# Designing an antibody against YhcF

The target is YhcF, a GntR-family DNA-binding transcriptional regulator from Cellulomonas sp. SLBN-39.

Target sequence, possibly a single domain: MPVYEQIRGQVAGLVQIGVLRGGERLPSVRALASDLGVAVNTVARAYQELQAGGYVVTSRRGGTQVVGSPPTHDLGPVREAAAVLARRARDLGVDADSVHAFVAEAIRLEEAADGS

Starting antibody Fv, with heavy and light chains each numbered sequentially: VH: QVQLVQSGAEVKKPGASVKLSCKASGYTFTDYYIHWVRQAPGQSLEWLGWIEPEDGETQYSQKFQDRVTITRDTSARTSYMELSSLRSGDTAVYFCARLYNNLFYTYLDYWGKGTLVTVSS VL: DIQMTQSPDSLAVSLGERATINCKSSQSLVSWLYGKNALAWYQQKPGQPPKVLIYWASNRLSGVPDRFSASGSGTDFTLTISSLQAADVAVYYCHQHKNRTSTFGQGTKVEIK

Folding the sequences together gives this model.
């Protein structure tokens, strides 16, 4: 799966589960490309496809924002698991950056266990 | 099994050019950036640049941008690095490495074994 | 390009003791994504290519021993080996990926005292 498609799917997923809320501003294409260490066009493609999918809008002055009523899925069980994780992390003093890394690594291990 | 297989050792004279290859297997070549990194004997790692293999976009180190060209052939699943105007200070092992990158990860996960380039008169 | 400076250049530590390696960047490595820092740590043993240990400044890859930990934010970062093992004798590099570029520190050689 190309890097731009991975970014697109991951941002869409964050919108679908409510981590990125309606009206929330995304970083500029250049800022995210800088943060991820990838080509500007890689992020630009991801943002274009997010807009085509109805997740974000781009304005010439306002940059890129999550749409007011974005597409969502019934992710109740996943949201409940995330709330438990967040509560445990707070109780143990684990910062948000570490929590996101734990989740990302867990997903990577699940993908490896599924073969390919 | 992911593999990056690099071309064999090269001996060059000052002023010449060298073109090294890095053949990928075990994964979809166009899904991952390739970085080129060199290491002179007993010295630190030095980044040369990266290539996005689907469309061929590159980024180069400021130090090398006038002498380095990174390309790829997607049908051969191979990246190339060419360094021109060689000098003795370019004697090094040249690595290629695959970037595992998305919103949540950024690191060089698989490396080739390296190609020794020796520049001597 | 962002400059990366490690200290010390070399470090001799008794088996079972703590080894600490510092890395400083010429610019902030803080990113938008959840306050992450665009820094990784690599281990390189003689005759081998580097191997990643830590990504996004503090996240240990699966299979990396628990004695490796890392912290830091902004411009100052630290890799710690809490109890040095013989297998940890290597050169360690910090690596930044901010601004679509990539830069390695000069390396820190860790030896047994």
């Amino acid at each position: 799966m190309p890097v731009y498609e991975q970014i697109r799917g991951q941002v869409a997923g964050l919108v679908q589960i409510g981590v990125l809320r309606g009206g929330e501003r995304l970083p500029s294409v250049r800022a995210l490309a800088s943060d991820l260490g990838v080509a500007v066009n890689t992020v630009a493609r991801a943002y274009q496809e997010l807009q085509a999918g109805g997740y974000v809008v781009t304005s010439r002055r306002g940059g890129t924002q999550v749409v007011g009523s974005p597409p969502t899925h019934d992710l109740g069980p996943v949201r409940e698991a995330a709330a438990v994780l967040a509560r445990r992390a707070r109780d143990l003093g684990v910062d948000a950056d570490s929590v996101h890394a734990f989740v990302a690594e867990a997903i990577r291990l699940e993908e490896a266990a599924d073969g390919s | 099994q992911v593999q990056l297989v690099q071309s064999g050792a090269e001996v060059k004279k000052p002023g010449a050019s060298v073109k090294l290859s890095c053949k990928a297997s075990g994964y979809t070549f166009t899904d991952y950036y390739i970085h080129w990194v060199r290491q002179a004997p007993g010295q630190s790692l030095e980044w040369l640049g990266w290539i996005e293999p689907e469309d061929g976009e590159t980024q180069y180190s400021q130090k090398f941008q006038d002498r380095v060209t990174i390309t790829r052939d997607t049908s051969a699943r191979t990246s190339y690095m060419e360094l021109s105007s060689l000098r003795s200070g370019d004697t090094a092992v040249y690595f290629c490495a695959r970037l595992y990158n998305n919103l949540f990860y950024t690191y060089l996960d698989y490396w080739g074994k390296g190609t020794l380039v020796t520049v001597s008169s | 390009d962002i400059q990366m400076t490690q200290s010390p250049d070399s470090l001799a530590v008794s088996l079972g003791e703590r080894a600490t390696i510092n890395c400083k960047s010429s610019q902030s490595l803080v990113s938008w994504l959840y306050g992450k820092n665009a820094l990784a740590w690599y281990q390189q043993k003689p005759g081998q290519p580097p191997k990643v240990l830590i990504y996004w400044a503090s996240n240990r890859l699966s299979g990396v021993p628990d004695r490796f930990s890392a912290s830091g934010s902004g411009t100052d970062f630290t890799l710690t080996i809490s109890s040095l093992q013989a297998a940890d004798v290597a050169v360690y590099y910090c690596h930044q990926h901010k601004n679509r570029t990539s830069t390695f520190g000069q390396g820190t050689k860790v030896e047994i005292k």

Every structure and binding effect here comes from predicting the complex and scoring its interface, and none is measured.

## 1. Light Arg100→Val

We begin with light Arg100→Val in CDR-L3, and predicted binding is reduced. The arginine lies against target Ala33, Val38, Ala39 and Val40, whereas valine only grazes that area. Light His97 also loses its hydrogen bond to the target Asp35 backbone. Arginine's long reach seems to matter here, and the starting design remains our baseline.

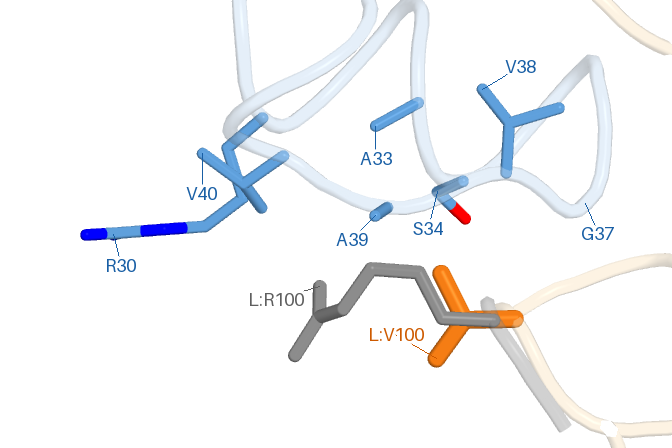
Light Arg100→Val near target Ala33, Val38, Ala39 and Val40, with the old side chain gray, the new one orange and target residues blue. Dashes in these pictures mark polar contacts in a single prediction; some don't hold up in repeat predictions, and the text doesn't count them.

## 2. Light Tyr55→Ile

Next is a framework mutation, light Tyr55→Ile, which leaves predicted binding essentially unchanged. The tyrosine only brushes target Ala101, and isoleucine has no consistent partner, so there is probably little to lose. Heavy Asn101 picks up contact with target Val38, but we keep the baseline.

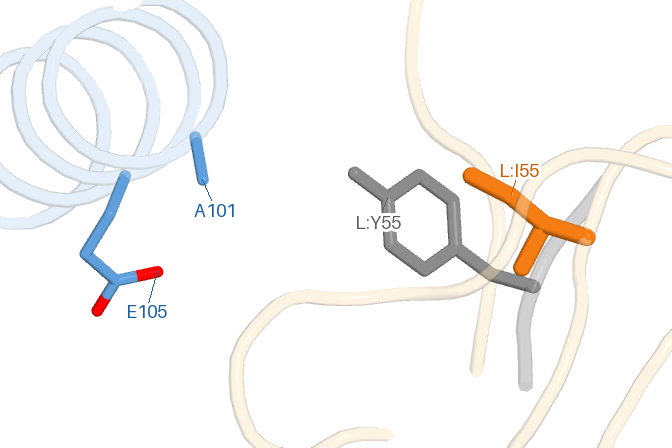
Light Tyr55→Ile with target Ala101 and Glu105.

## 3. Heavy Tyr33→Thr and Tyr100→Glu

With heavy Tyr33→Thr and Tyr100→Glu together, predicted binding is greatly reduced, and the mutant cannot be placed reliably. Look at what the baseline has. Heavy Tyr33, in CDR-H1, rests on target Val3 and Val38 and hydrogen-bonds to Thr42 and the Ala39 backbone. Heavy Tyr100, in CDR-H3, leans on target Arg108. Losing either ring could be responsible, and both stay.

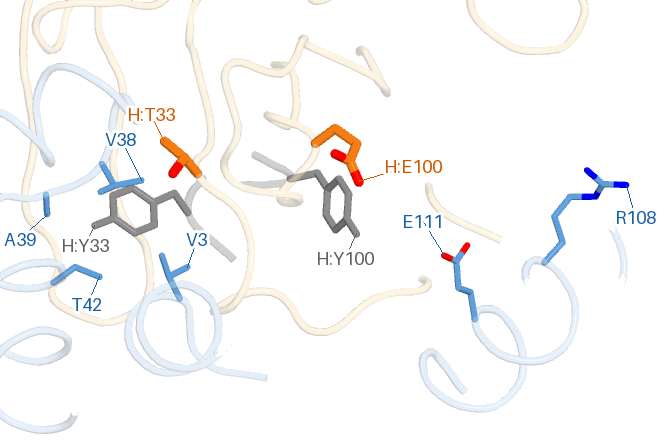
Heavy Tyr33→Thr and Tyr100→Glu with target Val3, Val38, Ala39, Thr42 and Arg108.

## 4. Heavy Leu99→Met and Phe104→Arg

Now take heavy Leu99→Met and Phe104→Arg, both in CDR-H3. Predicted binding is improved. The leucine hardly reaches target Gly37, and methionine makes no lasting contact. The phenylalanine lies against target Gln10, Leu14 and Ala104, while arginine instead hydrogen-bonds to Gln10.

The antibody also shifts. Heavy Asp31 leaves target Met1 and Pro2, heavy Glu52 meets target Ala39, and heavy Glu57 bonds to the backbone of target Val40 and Asn41. We cannot divide the credit between the mutations, and both enter the baseline.

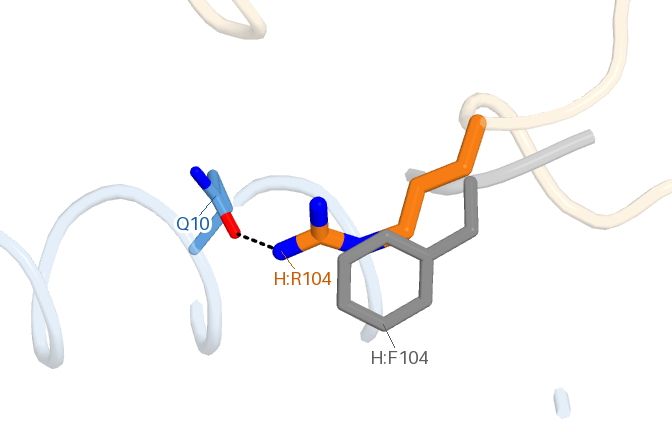
Heavy Phe104→Arg beside target Gln10, with the old binder laid onto the new pose.

## 5. Heavy Asn101→Ala

The mutant heavy Asn101→Ala is inferior by the score. In the current pose, this CDR-H3 residue hydrogen-bonds through its side chain to the target Met1 backbone, and through its own backbone to target Gln6. Alanine keeps only the bond to Gln6. The missing amide is the likely cost, so asparagine stays.

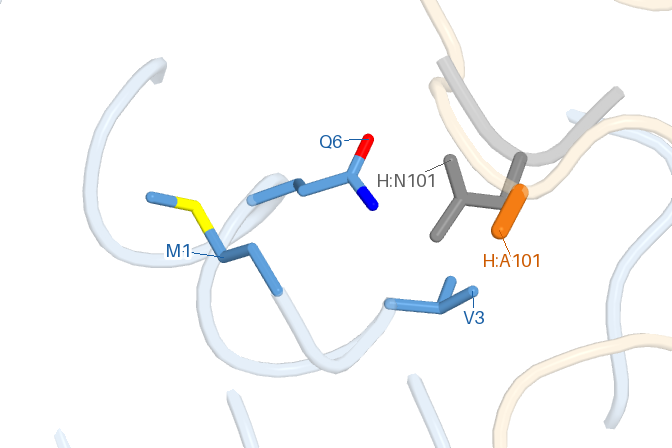
Heavy Asn101→Ala with target Met1, Val3 and Gln6.

## 6. Heavy Glu52→Pro and light Leu33→Met

Combine heavy Glu52→Pro in CDR-H2 with light Leu33→Met in CDR-L1, and predicted binding is about the same. Proline gives up the glutamate's contact with target Ala39. Methionine, like leucine, sits against target Gln10 and Leu36, but trades Val11 for Ile7 and loses a backbone bond to Asp35.

Heavy Tyr33 loses its hold on target Val38, Ala39 and Thr42, while heavy Trp50 gains target Gly37 and light Trp32 gains target Leu26. These changes may cancel out. Neither mutation is carried forward.

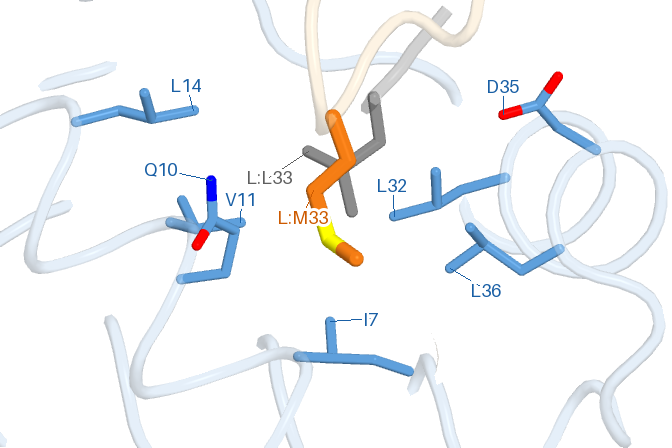
Light Leu33→Met among target Ile7, Gln10, Val11, Asp35 and Leu36.

## 7. Heavy Leu103→Gln and light Trp32→Arg

Predicted binding is sharply reduced by heavy Leu103→Gln with light Trp32→Arg, and no dependable pose emerges. In the baseline, the CDR-H3 leucine covers target Val3 and Ile7, and the CDR-L1 tryptophan covers target Leu20, Pro27 and Leu32. Both patches are nonpolar, so a polar amide and a charged group are plausibly poor partners. We cannot tell which costs more, and we take neither.

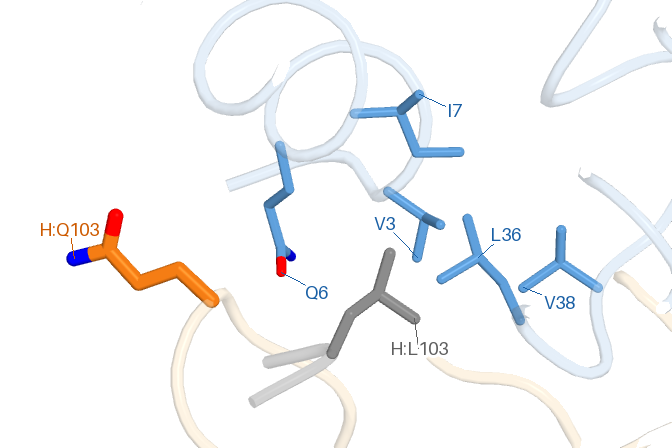
Heavy Leu103→Gln near target Val3, Gln6 and Ile7, with the mutant laid onto the earlier pose.

## 8. Heavy Asp55→Tyr and light Tyr34→Gln

Pairing heavy Asp55→Tyr with light Tyr34→Gln gives a mutant that is inferior by the score. In CDR-H2, the aspartate's salt bridge to target Arg45 becomes a hydrogen bond, with the new ring against target Asn41. In CDR-L1, glutamine hydrogen-bonds to target Gln10 but lacks the tyrosine's packing on Gln10 and Leu36. Heavy Asn101 also lets go of target Met1. The lost charge pair is one possible cause, and the baseline stands.

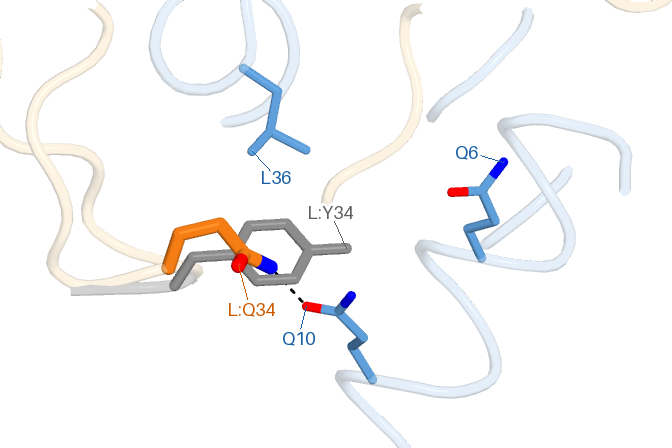
Light Tyr34→Gln with target Gln6, Gln10 and Leu36.

## 9. Light Tyr34→Gly

At the same light-chain position, Tyr34→Gly removes the side chain altogether, and predicted binding is improved. Local contacts do not explain this, since the packing on target Gln10 and Leu36 disappears and glycine adds none.

But the pose moves. Heavy Asp31 returns to target Met1 and heavy Tyr33 to target Val3, while heavy Glu52 and Glu57 give up their gains at target Ala39, Val40 and Asn41. Glycine's small size or flexibility may let the antibody settle differently. This mutant becomes the baseline.

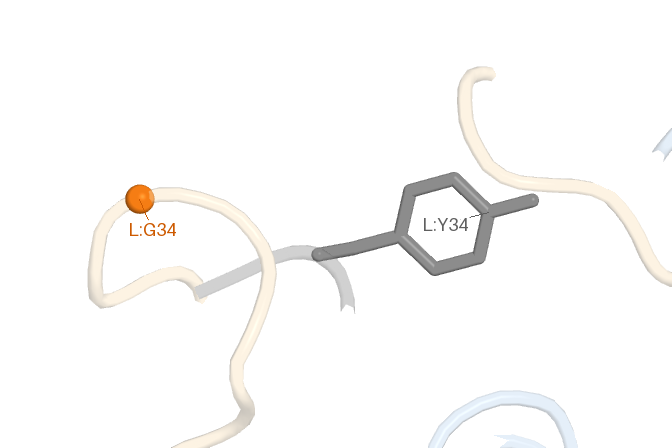
Light Tyr34→Gly, with the old binder laid onto the new pose and no target residue close enough to draw.

## 10. Heavy Asn102→Trp and light His97→Pro

When we make heavy Asn102→Trp and light His97→Pro, predicted binding is drastically reduced, with no trustworthy placement. The baseline's CDR-H3 asparagine hydrogen-bonds to target Gln6 and Gln10, and its CDR-L3 histidine to the target Asp35 backbone. Tryptophan may be too bulky, while proline cannot donate a hydrogen bond and may distort its loop. Both mutations are set aside.

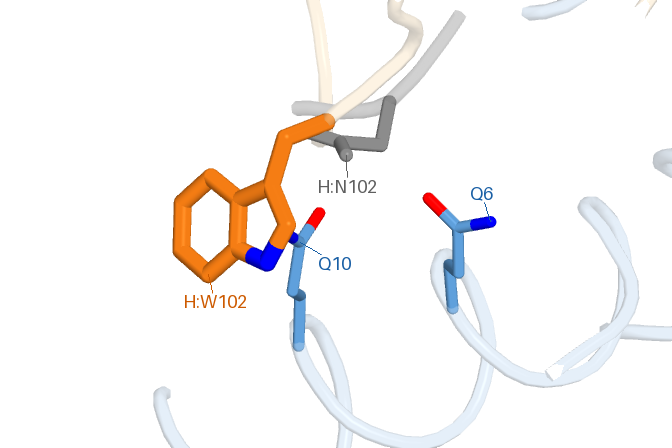
Heavy Asn102→Trp near target Gln6 and Gln10, with the mutant laid onto the earlier pose.

## 11. Heavy Tyr33→His and Tyr105→Lys

For heavy Tyr33→His with Tyr105→Lys, predicted binding is reduced. Histidine keeps the contacts with target Val38 and the Ala39 backbone, but the smaller ring misses Val3 and Thr42. In CDR-H3, Tyr105 only skims target Glu111, and lysine finds no stable partner despite its complementary charge. Neighbouring heavy Arg104, which in this baseline forms a salt bridge with Glu111, loses it. New bonds from heavy Asp31 and Asp55 apparently do not compensate, so both tyrosines stay.

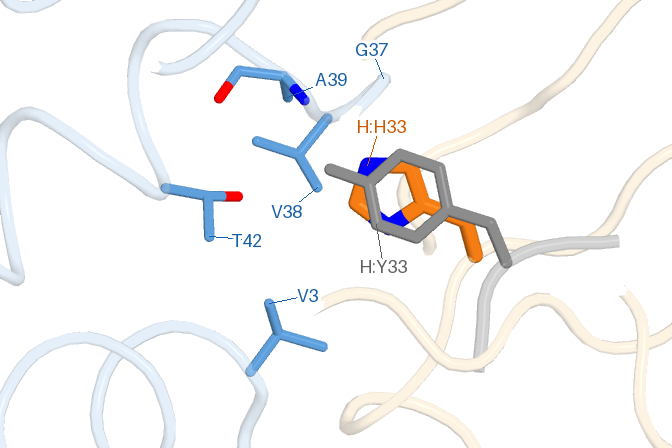
Heavy Tyr33→His with target Val3, Val38, Ala39 and Thr42.

## 12. Light Gly34→Phe

Light Gly34→Phe puts a ring back in CDR-L1, and the result is inferior by the score. Phenylalanine contacts target Gln10 and Leu36, as tyrosine does, and the pose shift largely reverses. Heavy Glu52 and Glu57 regain target Ala39 and Val40, while heavy Asp31 and Tyr33 lose target Met1 and Val3. This supports the idea that a ring here holds the antibody in a less favorable position. We keep glycine.

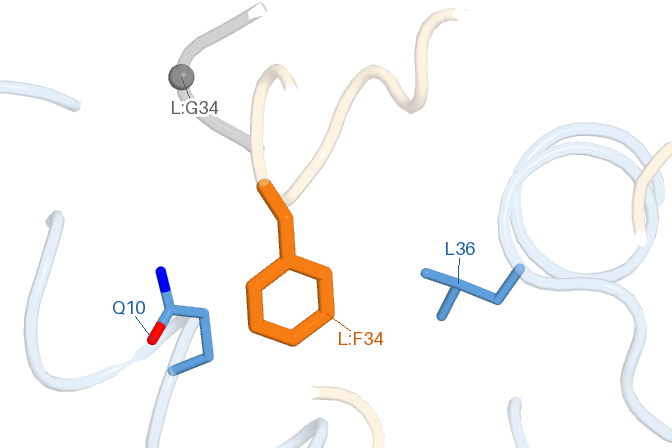
Light Gly34→Phe beside target Gln10 and Leu36, with the old binder laid onto the new pose.

## 13. Heavy Asn102→Gln

Heavy Asn102→Gln adds just a methylene, and predicted binding is greatly reduced. The hydrogen bonds to target Gln6 and Gln10 survive, packing moves from Gln10 to Gln6, and light Trp32 even gains target Leu32. Those contacts do not account for so large a drop. Perhaps the site needs a short side chain, which would also fit the tryptophan mutant. Asparagine remains.

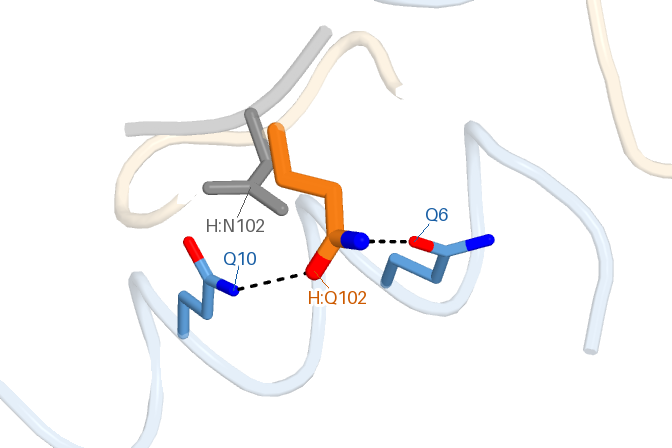
Heavy Asn102→Gln with target Gln6 and Gln10.

## 14. Heavy Glu57→Tyr and Asn101→Tyr

The double mutant heavy Glu57→Tyr and Asn101→Tyr is far inferior by the score. In CDR-H2, Tyr57 keeps contact with target Ala39 and adds Asn41. Tyr101 spreads across target Val3, Ile7, Leu36 and Val38, but sacrifices the asparagine's bonds to the backbone of Leu36 and Gly37.

Next door, heavy Asn102 loses its bond to target Gln6, and heavy Leu103 loses target Val11. The added packing may come at the expense of the loop's fit, although we cannot separate the two mutations. The baseline holds.

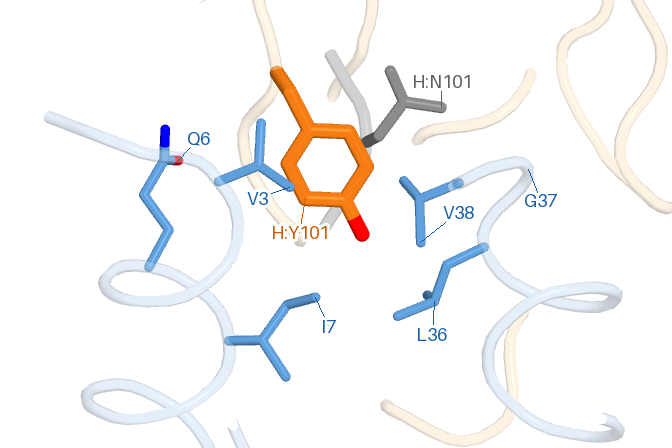
Heavy Asn101→Tyr among target Val3, Ile7, Leu36, Gly37 and Val38.

## 15. Heavy Thr106→Asn and light Asn59→Thr

With heavy Thr106→Asn in CDR-H3 and light Asn59→Thr in CDR-L2, predicted binding is improved. Heavy Thr106 scarcely meets target Leu36, whereas the longer asparagine hydrogen-bonds to its backbone. Light position 59 has no persistent contact before or after. Light Trp32 and His97 also gain packing on target Leu32 and Leu36, respectively. The new bond is a plausible explanation, though no mutant tests it alone. Both mutations join the baseline.

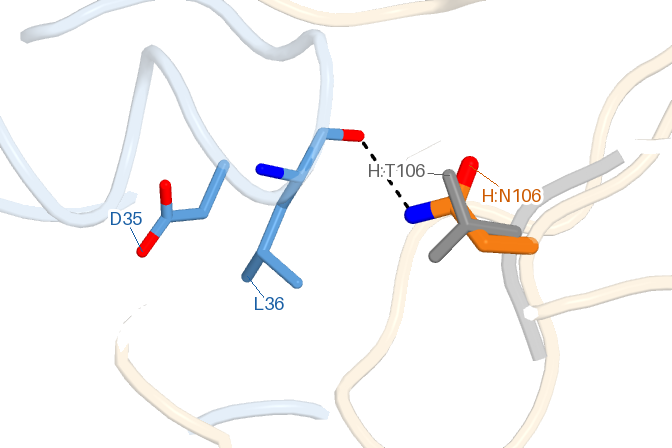
Heavy Thr106→Asn with target Asp35 and Leu36.

## 16. Heavy Trp50→Phe and Glu52→Gln

Two conservative mutations in CDR-H2, heavy Trp50→Phe and Glu52→Gln, leave predicted binding severely reduced and the pose unresolved. The baseline tryptophan lies over target Val38 and Ala39, while the glutamate only just reaches target Thr42. Since an earlier mutant tolerates proline at heavy 52, the smaller ring is the likelier cause, but that is an inference. We adopt neither.

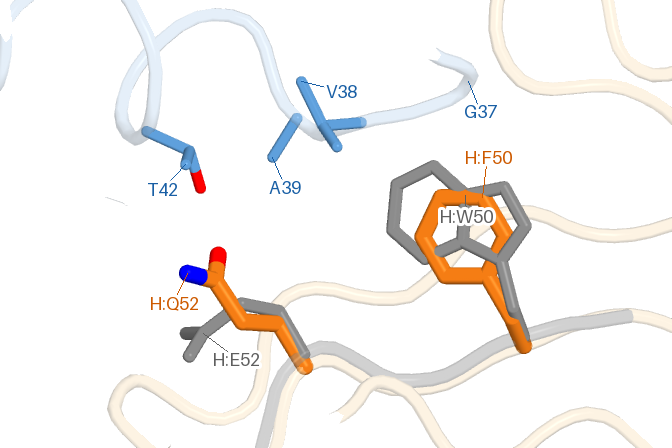
Heavy Trp50→Phe and Glu52→Gln near target Val38, Ala39 and Thr42, with the mutant laid onto the earlier pose.

## 17. Heavy Asp31→Lys and Tyr33→Arg

Heavy Asp31→Lys and Tyr33→Arg bring positive charge into CDR-H1. This mutant is far inferior by the score and has no reliable pose. Lysine cannot accept a hydrogen bond as the aspartate can at the target Met1 backbone, and arginine seems a poor substitute for a ring against target Val3 and Val38. Either could be responsible, and the baseline is retained.

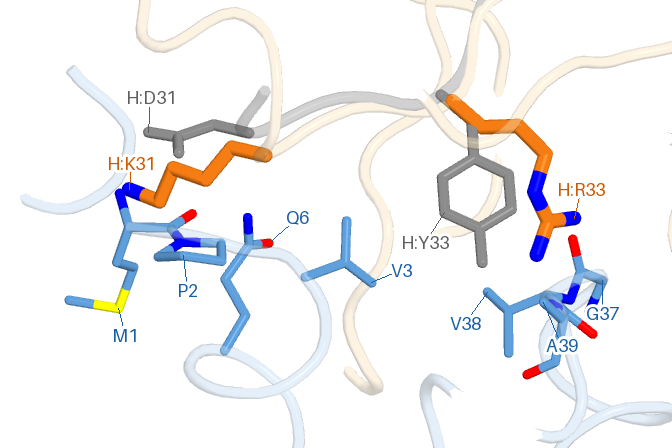
Heavy Asp31→Lys and Tyr33→Arg near target Met1, Val3 and Val38, with the mutant laid onto the earlier pose.

## What this target wants

The best design is mutant 15, carrying heavy Leu99→Met, Phe104→Arg and Thr106→Asn, with light Tyr34→Gly and Asn59→Thr. Its predicted binding is greatly improved over the start, and its interface is modelled with confidence.

Final sequence: VH: QVQLVQSGAEVKKPGASVKLSCKASGYTFTDYYIHWVRQAPGQSLEWLGWIEPEDGETQYSQKFQDRVTITRDTSARTSYMELSSLRSGDTAVYFCARMYNNLRYNYLDYWGKGTLVTVSS VL: DIQMTQSPDSLAVSLGERATINCKSSQSLVSWLGGKNALAWYQQKPGQPPKVLIYWASTRLSGVPDRFSASGSGTDFTLTISSLQAADVAVYYCHQHKNRTSTFGQGTKVEIK

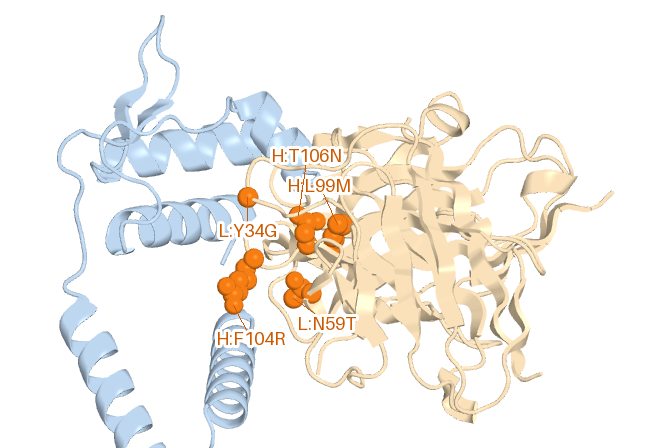
The final complex, with the target pale blue, the binder pale orange and side chains that differ from the start as orange spheres.

The predictions favor large rings and nonpolar side chains on the target's hydrophobic patches. Heavy Tyr33 and Trp50 cover the area around target Val38 and Ala39, heavy Leu103 meets target Ile7, Val11 and Leu36, and light Trp32 meets target Leu20, Pro27 and Leu32. Much of that evidence comes from paired mutations. Light 100 appears to need a long side chain, with arginine preferred to valine.

They also favor short polar side chains in CDR-H3: heavy Asn101 and Asn106 for the backbone around target Leu36, and heavy Asn102 for target Gln6 and Gln10. Around these, the model pairs heavy Asp31 with the target Met1 backbone, heavy Arg104 and Tyr105 with target Glu111, and light His97, Lys98 and Asn99 with target Ser34 and Asp35.

What they disfavor is shrinking those rings, putting charge on the hydrophobic patches, replacing heavy Asn101 or enlarging heavy Asn102. At light 34 they prefer glycine to a ring, even though the ring touches more of the target, so judge each added contact by what it does to the whole pose.